# Editing a nanobody against a Paracoccaceae DUF4177 protein

The nanobody covered a surface of strands, loops and a helix on its target, a DUF4177 domain-containing protein from Paracoccaceae. This surface mixed aromatic and aliphatic side chains with charged ones.

Target sequence: MTSTSRLFSPALLIALLLASPAGAECFADYKAKQESPYRLHYGVMKIDSDPCTMSDSVSATVSGRLQAAGWQLLSVQSVFDESGLESRKQDAGGYFLRF

Starting nanobody: DVQLVESGGGLVQAGGSLRLSCAASGFTLSSYNMYWGRQAPGKGREWVSDIMSSSGLTYYASSVKGRFTISRDNAKNTLYLQMNNLKPEDTALYYCVKDLNPSSGGPVVWGQGTQVTVSS

Structure prediction before any mutation:
């Protein structure tokens, strides 16, 4: 007699449904400047940060990428997940996920 | 013609308050990211505060956060900077700036500025 062991607890399935989504993306918005000529921009940058929170390493990452593109970081404004992208897209314009 | 005219500067004692205005003409102010900058004697230009066109979010330089408030009145096509708890180091020419957004990293339009002098 083969006993069917296919009956698994519904609690196990519920526990799997409570698991956090893997690979939540992290972003920062920022203000940057250039000299000669003087220019400013507001931008949004995807960053590798887990947890997705403000830190010195976020600021260093944003500053380093901006410097490579010829911009000086003025301030990292906030750090947010993908849900913060749409409200910032139009304001960032050509600097939305550019660097 | 795009024009920005700042007003409301003056001499004020430390701890005092001023409200700066920037009257815009030739464009719809609310369609652009707008900001205040300042330039102290013998120093470079300093970014002070922004208001974003689409989101309406406001941002401040660390030196003024908690003391200054940027706002706009779209019916009057006017940008404001409320400055509280003024300090001698706030002494500067204050100017408003129209960004060429939404896609801009290019040229900006400046006002001529209004002088703020904070005495100790």
């Amino acid at each position: 007699m083969t006993s069917t062991s296919r009956l698994f607890s519904p609690a196990l399935l519920i526990a799997l449904l409570l698991a956090s989504p893997a690979g939540a993306e992290c972003f920062a918005d920022y203000k940057a400047k250039q000299e000669s000529p003087y220019r400013l921009h507001y931008g949004v940058m995807k960053i590798d940060s887990d947890p997705c929170t403000m830190s010195d390493s976020v600021s260093a990452t944003v500053s380093g990428r901006l410097q490579a593109a010829g911009w000086q970081l003025l301030s990292v404004q906030s750090v947010f997940d993908e849900s913060g992208l749409e409200s910032r897209k139009q304001d960032a314009g050509g600097y939305f996920l550019r660097f | 013609d795009v024009q920005l005219v700042e007003s409301g500067g003056g001499l004020v004692q430390a701890g005092g308050s001023l409200r700066l205005s920037c009257a815009a003409s030739g464009f719809t102010l609310s369609s652009y990211n707008m900001y205040w900058g300042r330039q102290a004697p013998g120093k470079g230009r300093e970014w002070v505060s922004d208001i974003m066109s689409s989101s309406g979010l406001t941002y401040y330089a660390s030196s003024v956060k908690g003391r200054f408030t940027i706002s706009r009145d779209n019916a009057k096509n006017t940008l404001y900077l409320q400055m509280n708890n003024l300090k001698p180091e706030d002494t500067a020419l204050y100017y408003c700036v129209k960004d060429l957004n939404p896609s801009s990293g290019g040229p900006v339009v400046w006002g001529q500025g209004t002088q703020v002098t904070v005495s100790s």

Residues are numbered sequentially along each chain, not by an antibody scheme. All structures and outcomes were computed, and none was measured in an assay.

In the starting model, nanobody framework residues R45 and W110 lay against target Y38, and W47 against target K31 and L74. CDR1 reached target L40, while CDR2 stretched from the strands to Q90 and D91 on the target helix. Each design was compared with its parent, the best design up to that point.

## 1. S55Y and G105Q

S55 in CDR2 hydrogen-bonded to target D91 through both backbone and side chain, and G105 in CDR3 grazed target R39, W71 and Y95. The design scored level with the parent and was not kept. Y55 traded the bonds for packing against target S87, which may have offset their loss. Q105 found no lasting contact.

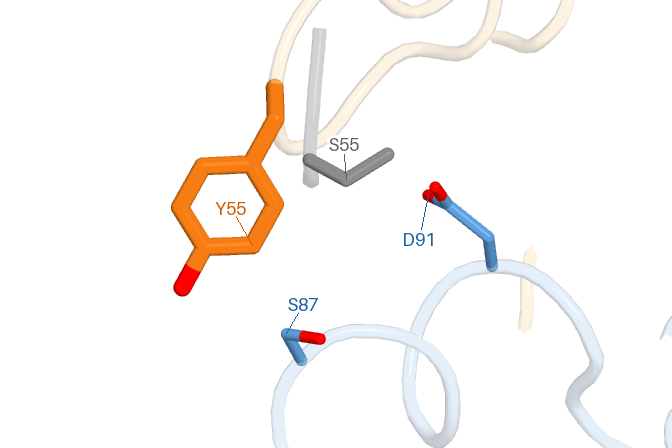
S55Y near target S87 and D91, with the old side chain gray, the new one orange and target residues blue. Only one of the repeated predictions is pictured each time, with dashes for its possible hydrogen bonds; the text follows the consensus of the predictions, so the two can differ.

## 2. S54Y and P102L

S54 in CDR2 rested on target Q90 and bonded through its backbone to D91, while P102 in CDR3 brushed target A92. The pair was computed to be neutral, leaving the parent in place. The pose shifted and L102 grazed target R39. Y54 kept both contacts, plausibly because neither required the serine hydroxyl.

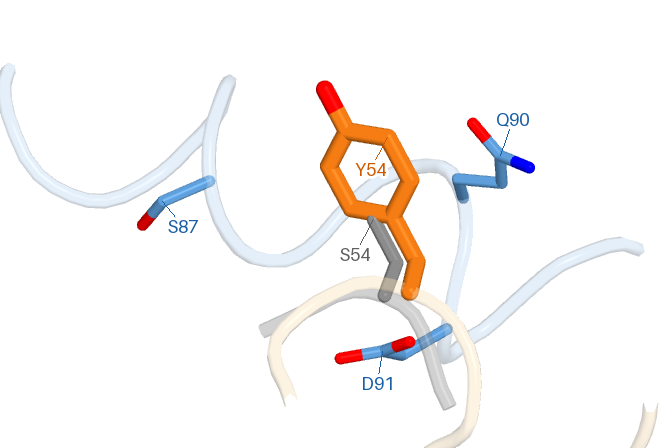
S54Y beside target S87, Q90 and D91.

## 3. M52R and S55L

In CDR2, M52 packed against target Y42 and D91, and S55 hydrogen-bonded to D91. The design underperformed in silico and was dropped. It could not be placed reliably on the target. Arginine may have suited methionine's packing site poorly, and leucine cannot form a side-chain hydrogen bond, but the two effects were not separated.

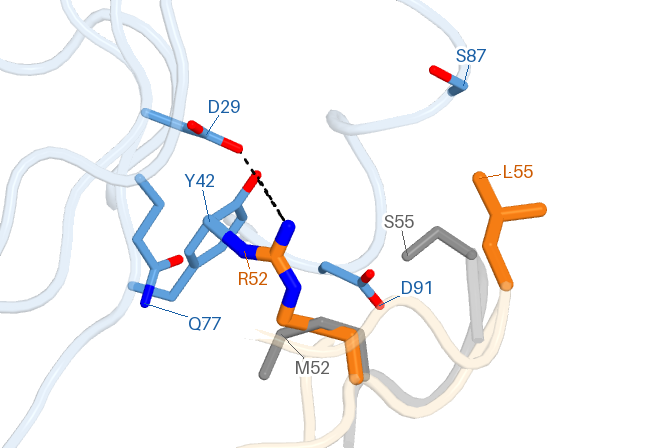
M52R and S55L with target D29, Y42, Q77, S87 and D91.

## 4. D50E and G105L

D50 in CDR2 lay against target K31 and formed a salt bridge with it, whereas G105 touched the target only lightly. The result was a tie, and the parent stayed. E50 lost the packing but kept the bridge, suggesting that either acid could pair with the lysine. L105 made no stable contact.

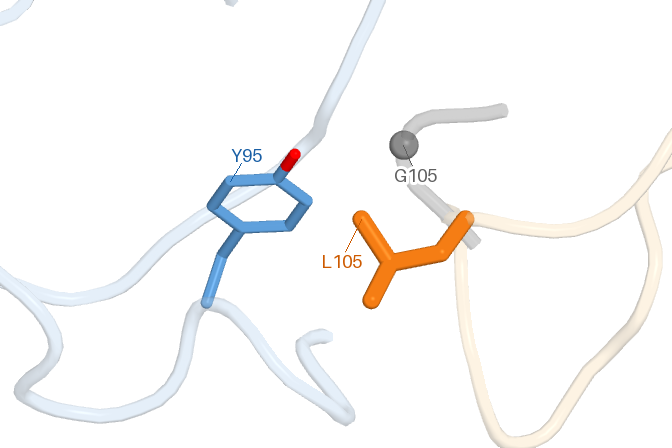
G105L near target Y95.

## 5. N33K and S55H

N33 in CDR1 just reached target D91, the hydrogen-bond partner of S55. This design scored about the same as the parent and was set aside. K33 packed against target Y42 and D91 and bonded to the D91 backbone. H55 turned to target S87, while nanobody S53 took up bonds to D91. These gains may have balanced the lost S55 bonds and the packing lost at D50 and S54.

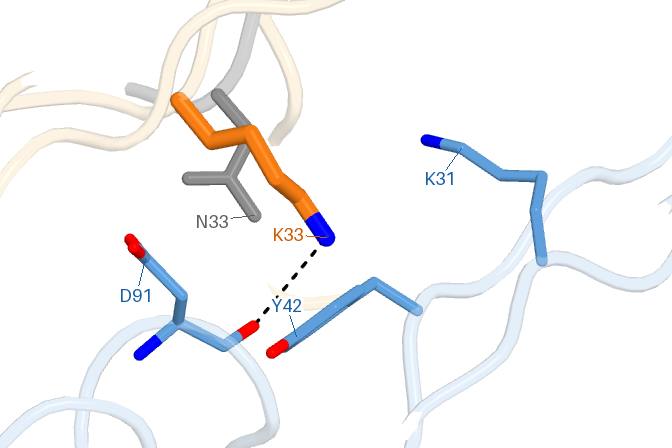
N33K with target K31, Y42 and D91.

## 6. L57E and G105L

L57 in CDR2 had no consistent target contact, and G105 only glancing ones. The design scored below the parent and was discarded. Its binding pose was uncertain. Because G105L had been tolerated in design 4, the new charge at position 57, or the combination, was the likelier cause.

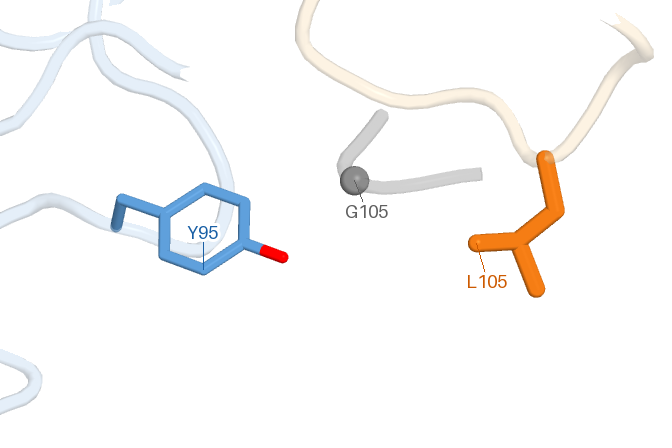
G105L near target Y95, with the variant laid onto the parent's pose.

## 7. S103N and V108L

In CDR3, S103 skimmed target G93 and G94, and V108 had no steady partner. The design outperformed the parent in silico by a wide margin, and both edits were carried forward.

N103 packed against target H41 and Y42 and hydrogen-bonded to the backbones of Y42, D91 and A92. L108 settled against target Y38 and L40, and the nanobody W47 backbone gained a bond to Y38. The longer side chains probably bridged gaps, bringing an amide to polar backbone groups and a leucine to a hydrophobic patch. Neither edit was tested alone.

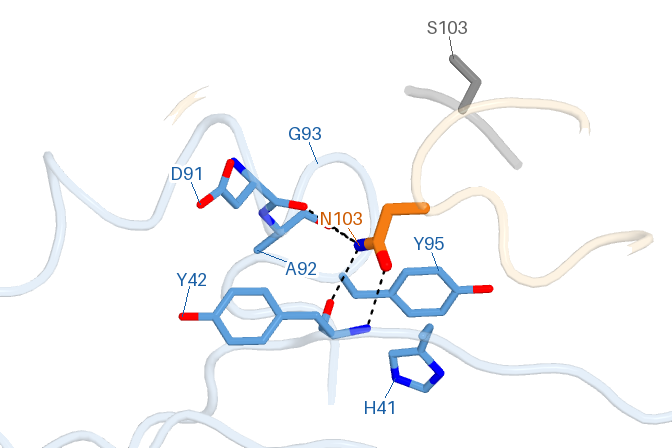
S103N with target H41, Y42, D91, A92, G93 and Y95, the old binder laid onto the new pose.

## 8. S55D and Y59L

In CDR2 of the new parent, S55 bonded to target D91, while Y59 lay against target Y42 and Q77 and hydrogen-bonded to Y42. The edits were computed to be unfavorable and were not retained. In a shifted pose, D55 sat close to target D91, likely causing repulsion between the acids. L59 preserved the packing but had no hydroxyl for the bond.

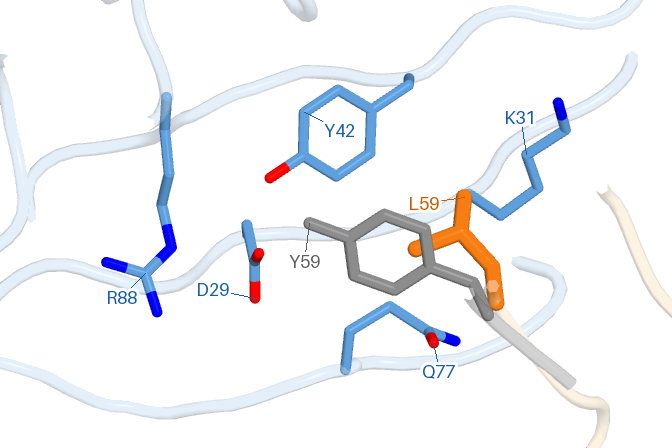
Y59L among target D29, K31, Y42, Q77 and R88.

## 9. M52L and G106P

M52 rested on target Y42 and D91, and G106 in CDR3 brushed target R39. Scoring far below the parent, the design was dropped. L52 kept the same partners, but the pose shifted, W47 lost its bond to target Y38, and N103 lost its H41 packing and Y42 bond. Proline, which made no lasting contact, may have distorted CDR3 by restricting its backbone, although a cost from leucine was not excluded.

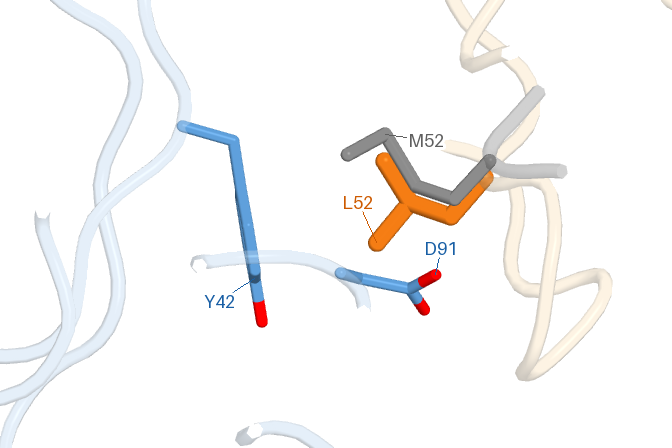
M52L beside target Y42 and D91.

## 10. N33D and S54N

N33 had no stable contact in this parent. S54 packed against target Q90 and hydrogen-bonded to both Q90 and D91. The design underperformed in silico, so the parent stood. N54 kept only the packing, and nanobody N103 left target H41 and Y42. D33 gained no partner, and the lost bonds to the helix may have contributed to the decline.

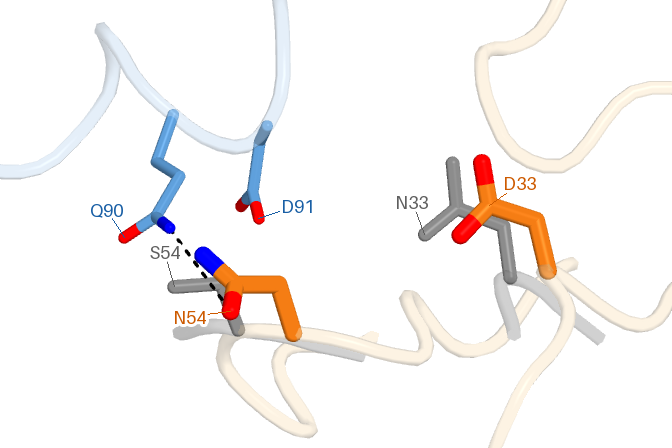
S54N and N33D near target Q90 and D91.

## 11. S53Y and S54N

S53 in CDR2 lacked a steady contact, while its neighbor S54 held target Q90 and D91. This pair scored below the parent and was not kept. Y53 only grazed Q90. N54 retained the Q90 contacts but lost the backbone bond to D91, and N103 again left target H41 and Y42. The repeated pattern suggested that asparagine fitted poorly at position 54.

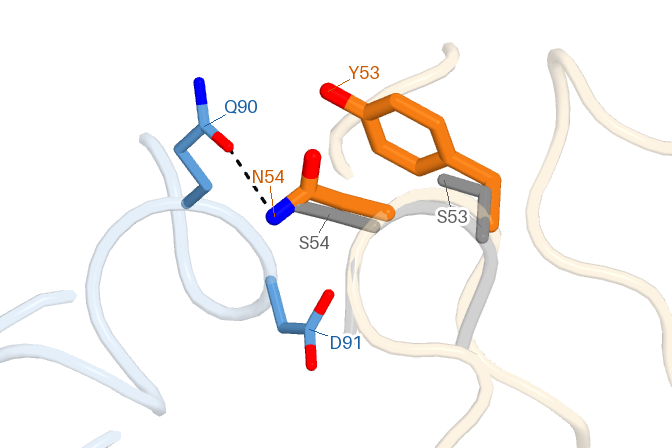
S54N and S53Y near target Q90 and D91.

## 12. S54H and L108W

S54 engaged target Q90 and D91, and L108 covered target Y38 and L40. The design was computed to be strongly unfavorable and was discarded. H54 preserved the serine's contacts, and W108 added target R39. However, backbone bonds from nanobody W47 to target Y38 and from S104 to target Y95 disappeared, so the bulky indole may have displaced its surroundings.

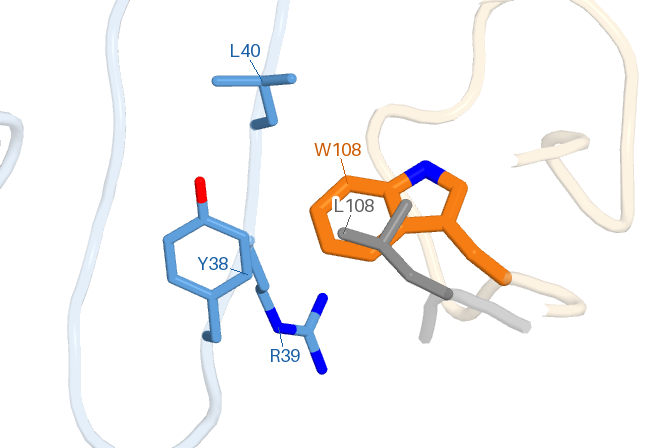
L108W against target Y38, R39 and L40.

## 13. D50P and G105V

D50 formed the salt bridge to target K31, and G105 lay loosely among target R39, L40, H41, W71 and Y95. The design scored far below the parent and was dropped. No reliable pose emerged. Proline removed the charge that paired with K31 and could have strained the backbone, while valine may have crowded CDR3.

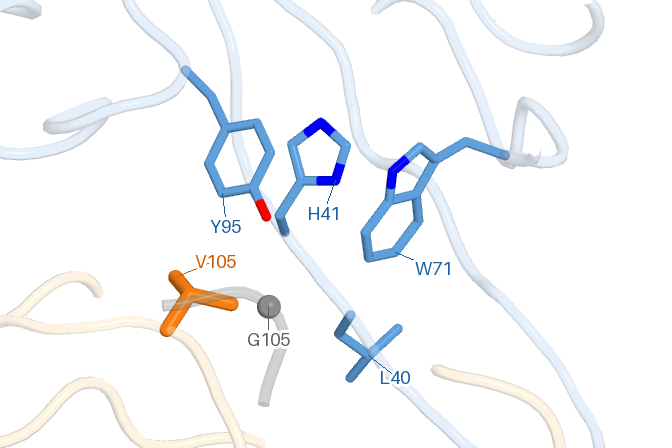
G105V near target L40, H41, W71 and Y95, with the variant laid onto the parent's pose.

## 14. S54G and L108F

S54 bonded to the target helix, and L108 packed against target Y38 and L40. The edits underperformed by a large margin in silico and were not retained. G54 kept only faint contact with target Q90 and D91. F108 added target R39, but the bonds from W47 to target Y38 and N103 to target Y42 were lost, despite new CDR3 backbone bonds. As in design 12, an aromatic ring may have been too large, though position 54 changed both times.

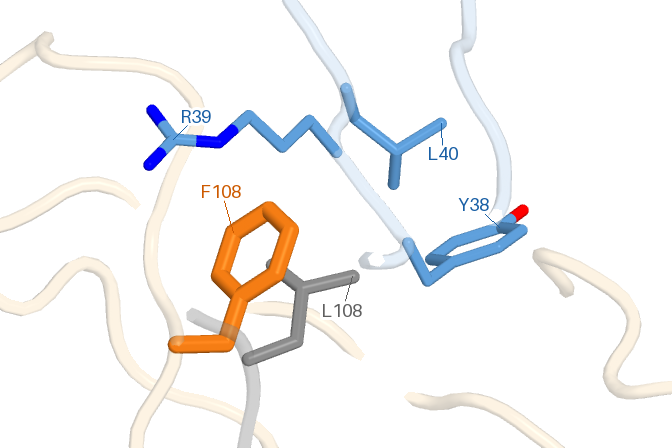
L108F against target Y38, R39 and L40.

## 15. S54R and G105R

S54 contacted target Q90 and D91, and G105 skirted the region around target L40 and Y95. The pair was computed to be unfavorable, and the parent remained. R54 kept the helix contacts and R105 found no partner, while W47 and N103 lost their respective bonds to target Y38 and Y42. The contacts did not reveal which arginine was responsible.

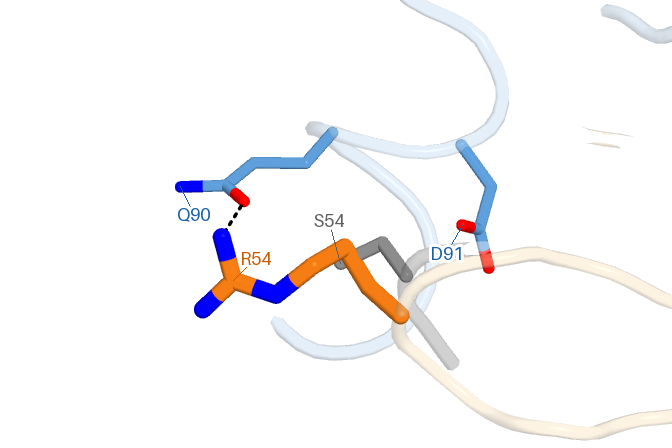
S54R beside target Q90 and D91.

## 16. S54E and G105I

The same two positions were edited, with S54 bonded to the target helix and G105 in light contact. The design scored far below the parent and was set aside. Its placement was too uncertain to assign contacts. Repulsion between glutamate and target D91 was one possible cause, and a branched side chain in place of flexible glycine was another.

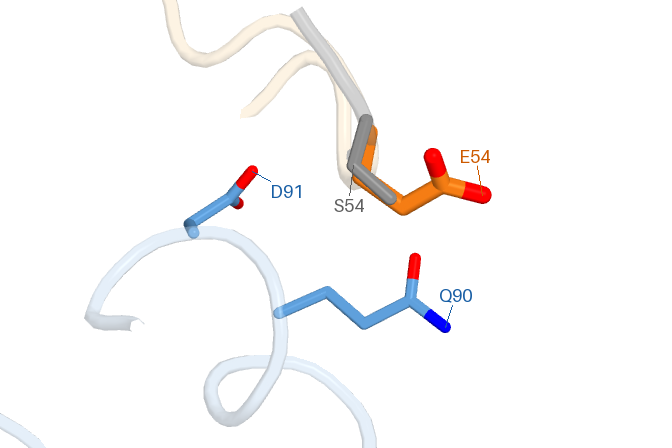
S54E beside target Q90 and D91.

## 17. Y35D and D99A

Y35 in CDR1 lay against target L40, and D99 in CDR3 had no consistent target contact. The design scored above the parent and replaced it.

D35 still packed against L40 and formed a salt bridge with target K31, giving that lysine a second acidic partner alongside D50. Nanobody N33 gained a bond to the target D91 backbone, while A99 made no steady contact. The added bridge was a plausible reason for the gain, but Y35D was not tested alone. N103 lost its contacts with target H41 and Y42, so these were apparently dispensable here.

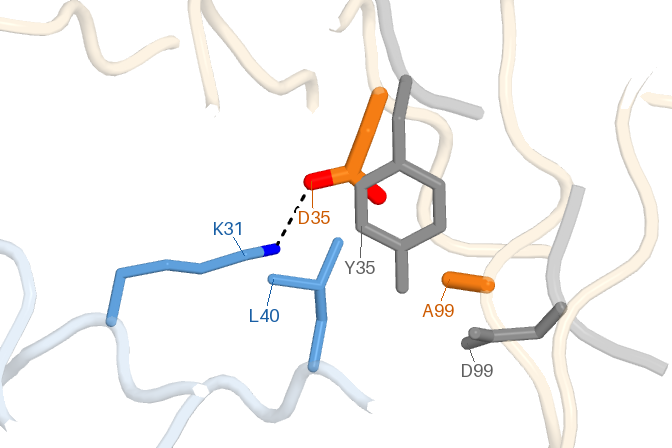
Y35D and D99A with target K31 and L40.

## 18. S53K and L108I

In this parent, S53 brushed target D91, and L108 packed against target Y38, R39 and L40. The edits were computed to be neutral and were not adopted. K53 only grazed the helix, while I108 kept Y38 and L40. New backbone bonds from CDR3 to target G94 and L40 may have offset packing lost at nanobody D50, S54 and Y59.

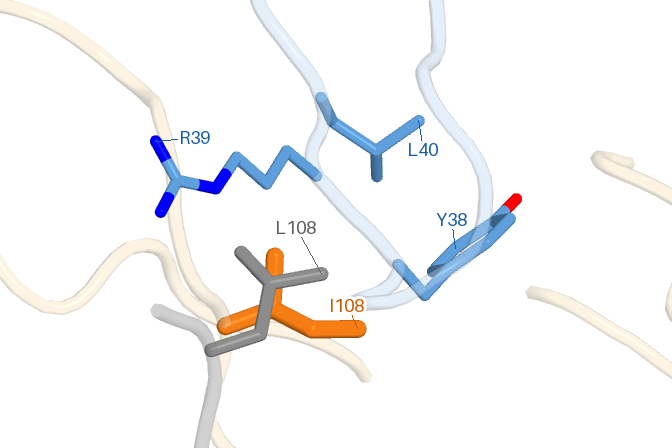
L108I against target Y38, R39 and L40.

## The best design and what the predictions favor

Design 17 was the best overall, carrying Y35D, D99A, S103N and V108L. It scored far above the starting nanobody, and its interface was predicted with confidence.

Final nanobody: DVQLVESGGGLVQAGGSLRLSCAASGFTLSSYNMDWGRQAPGKGREWVSDIMSSSGLTYYASSVKGRFTISRDNAKNTLYLQMNNLKPEDTALYYCVKALNPNSGGPLVWGQGTQVTVSS

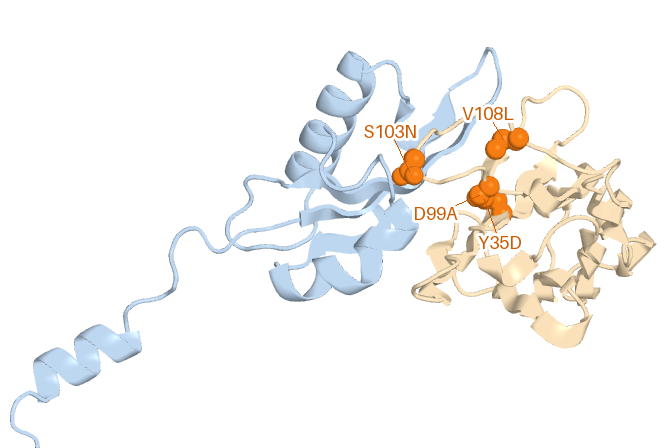
The final complex, with the target pale blue, the binder pale orange and side chains that differ from the start as orange spheres.

Because all edits came in pairs, the preferences at single positions are inferences. The predictions favored acids at nanobody positions 35 and 50 around target K31, with either aspartate or glutamate tolerated at 50. Over target Y38 and L40, they favored leucine or isoleucine at 108. At 103, they favored asparagine, whose amide can bond to the target backbone, although its contacts varied between models.

Nanobody R45, W47, M52, L57 and Y59 supplied further packing, and serines 54 and 55 hydrogen-bonded to the target helix. Tyrosine at 54, and tyrosine or histidine at 55, were tolerated in the starting nanobody, but no design edited at either position scored above its parent.

The predictions argued against acids at 54 or 55 near target D91, aromatic rings at 108, and proline at 50 or 106. They also favored keeping M52 and, once N103 and L108 were present, glycine at 105.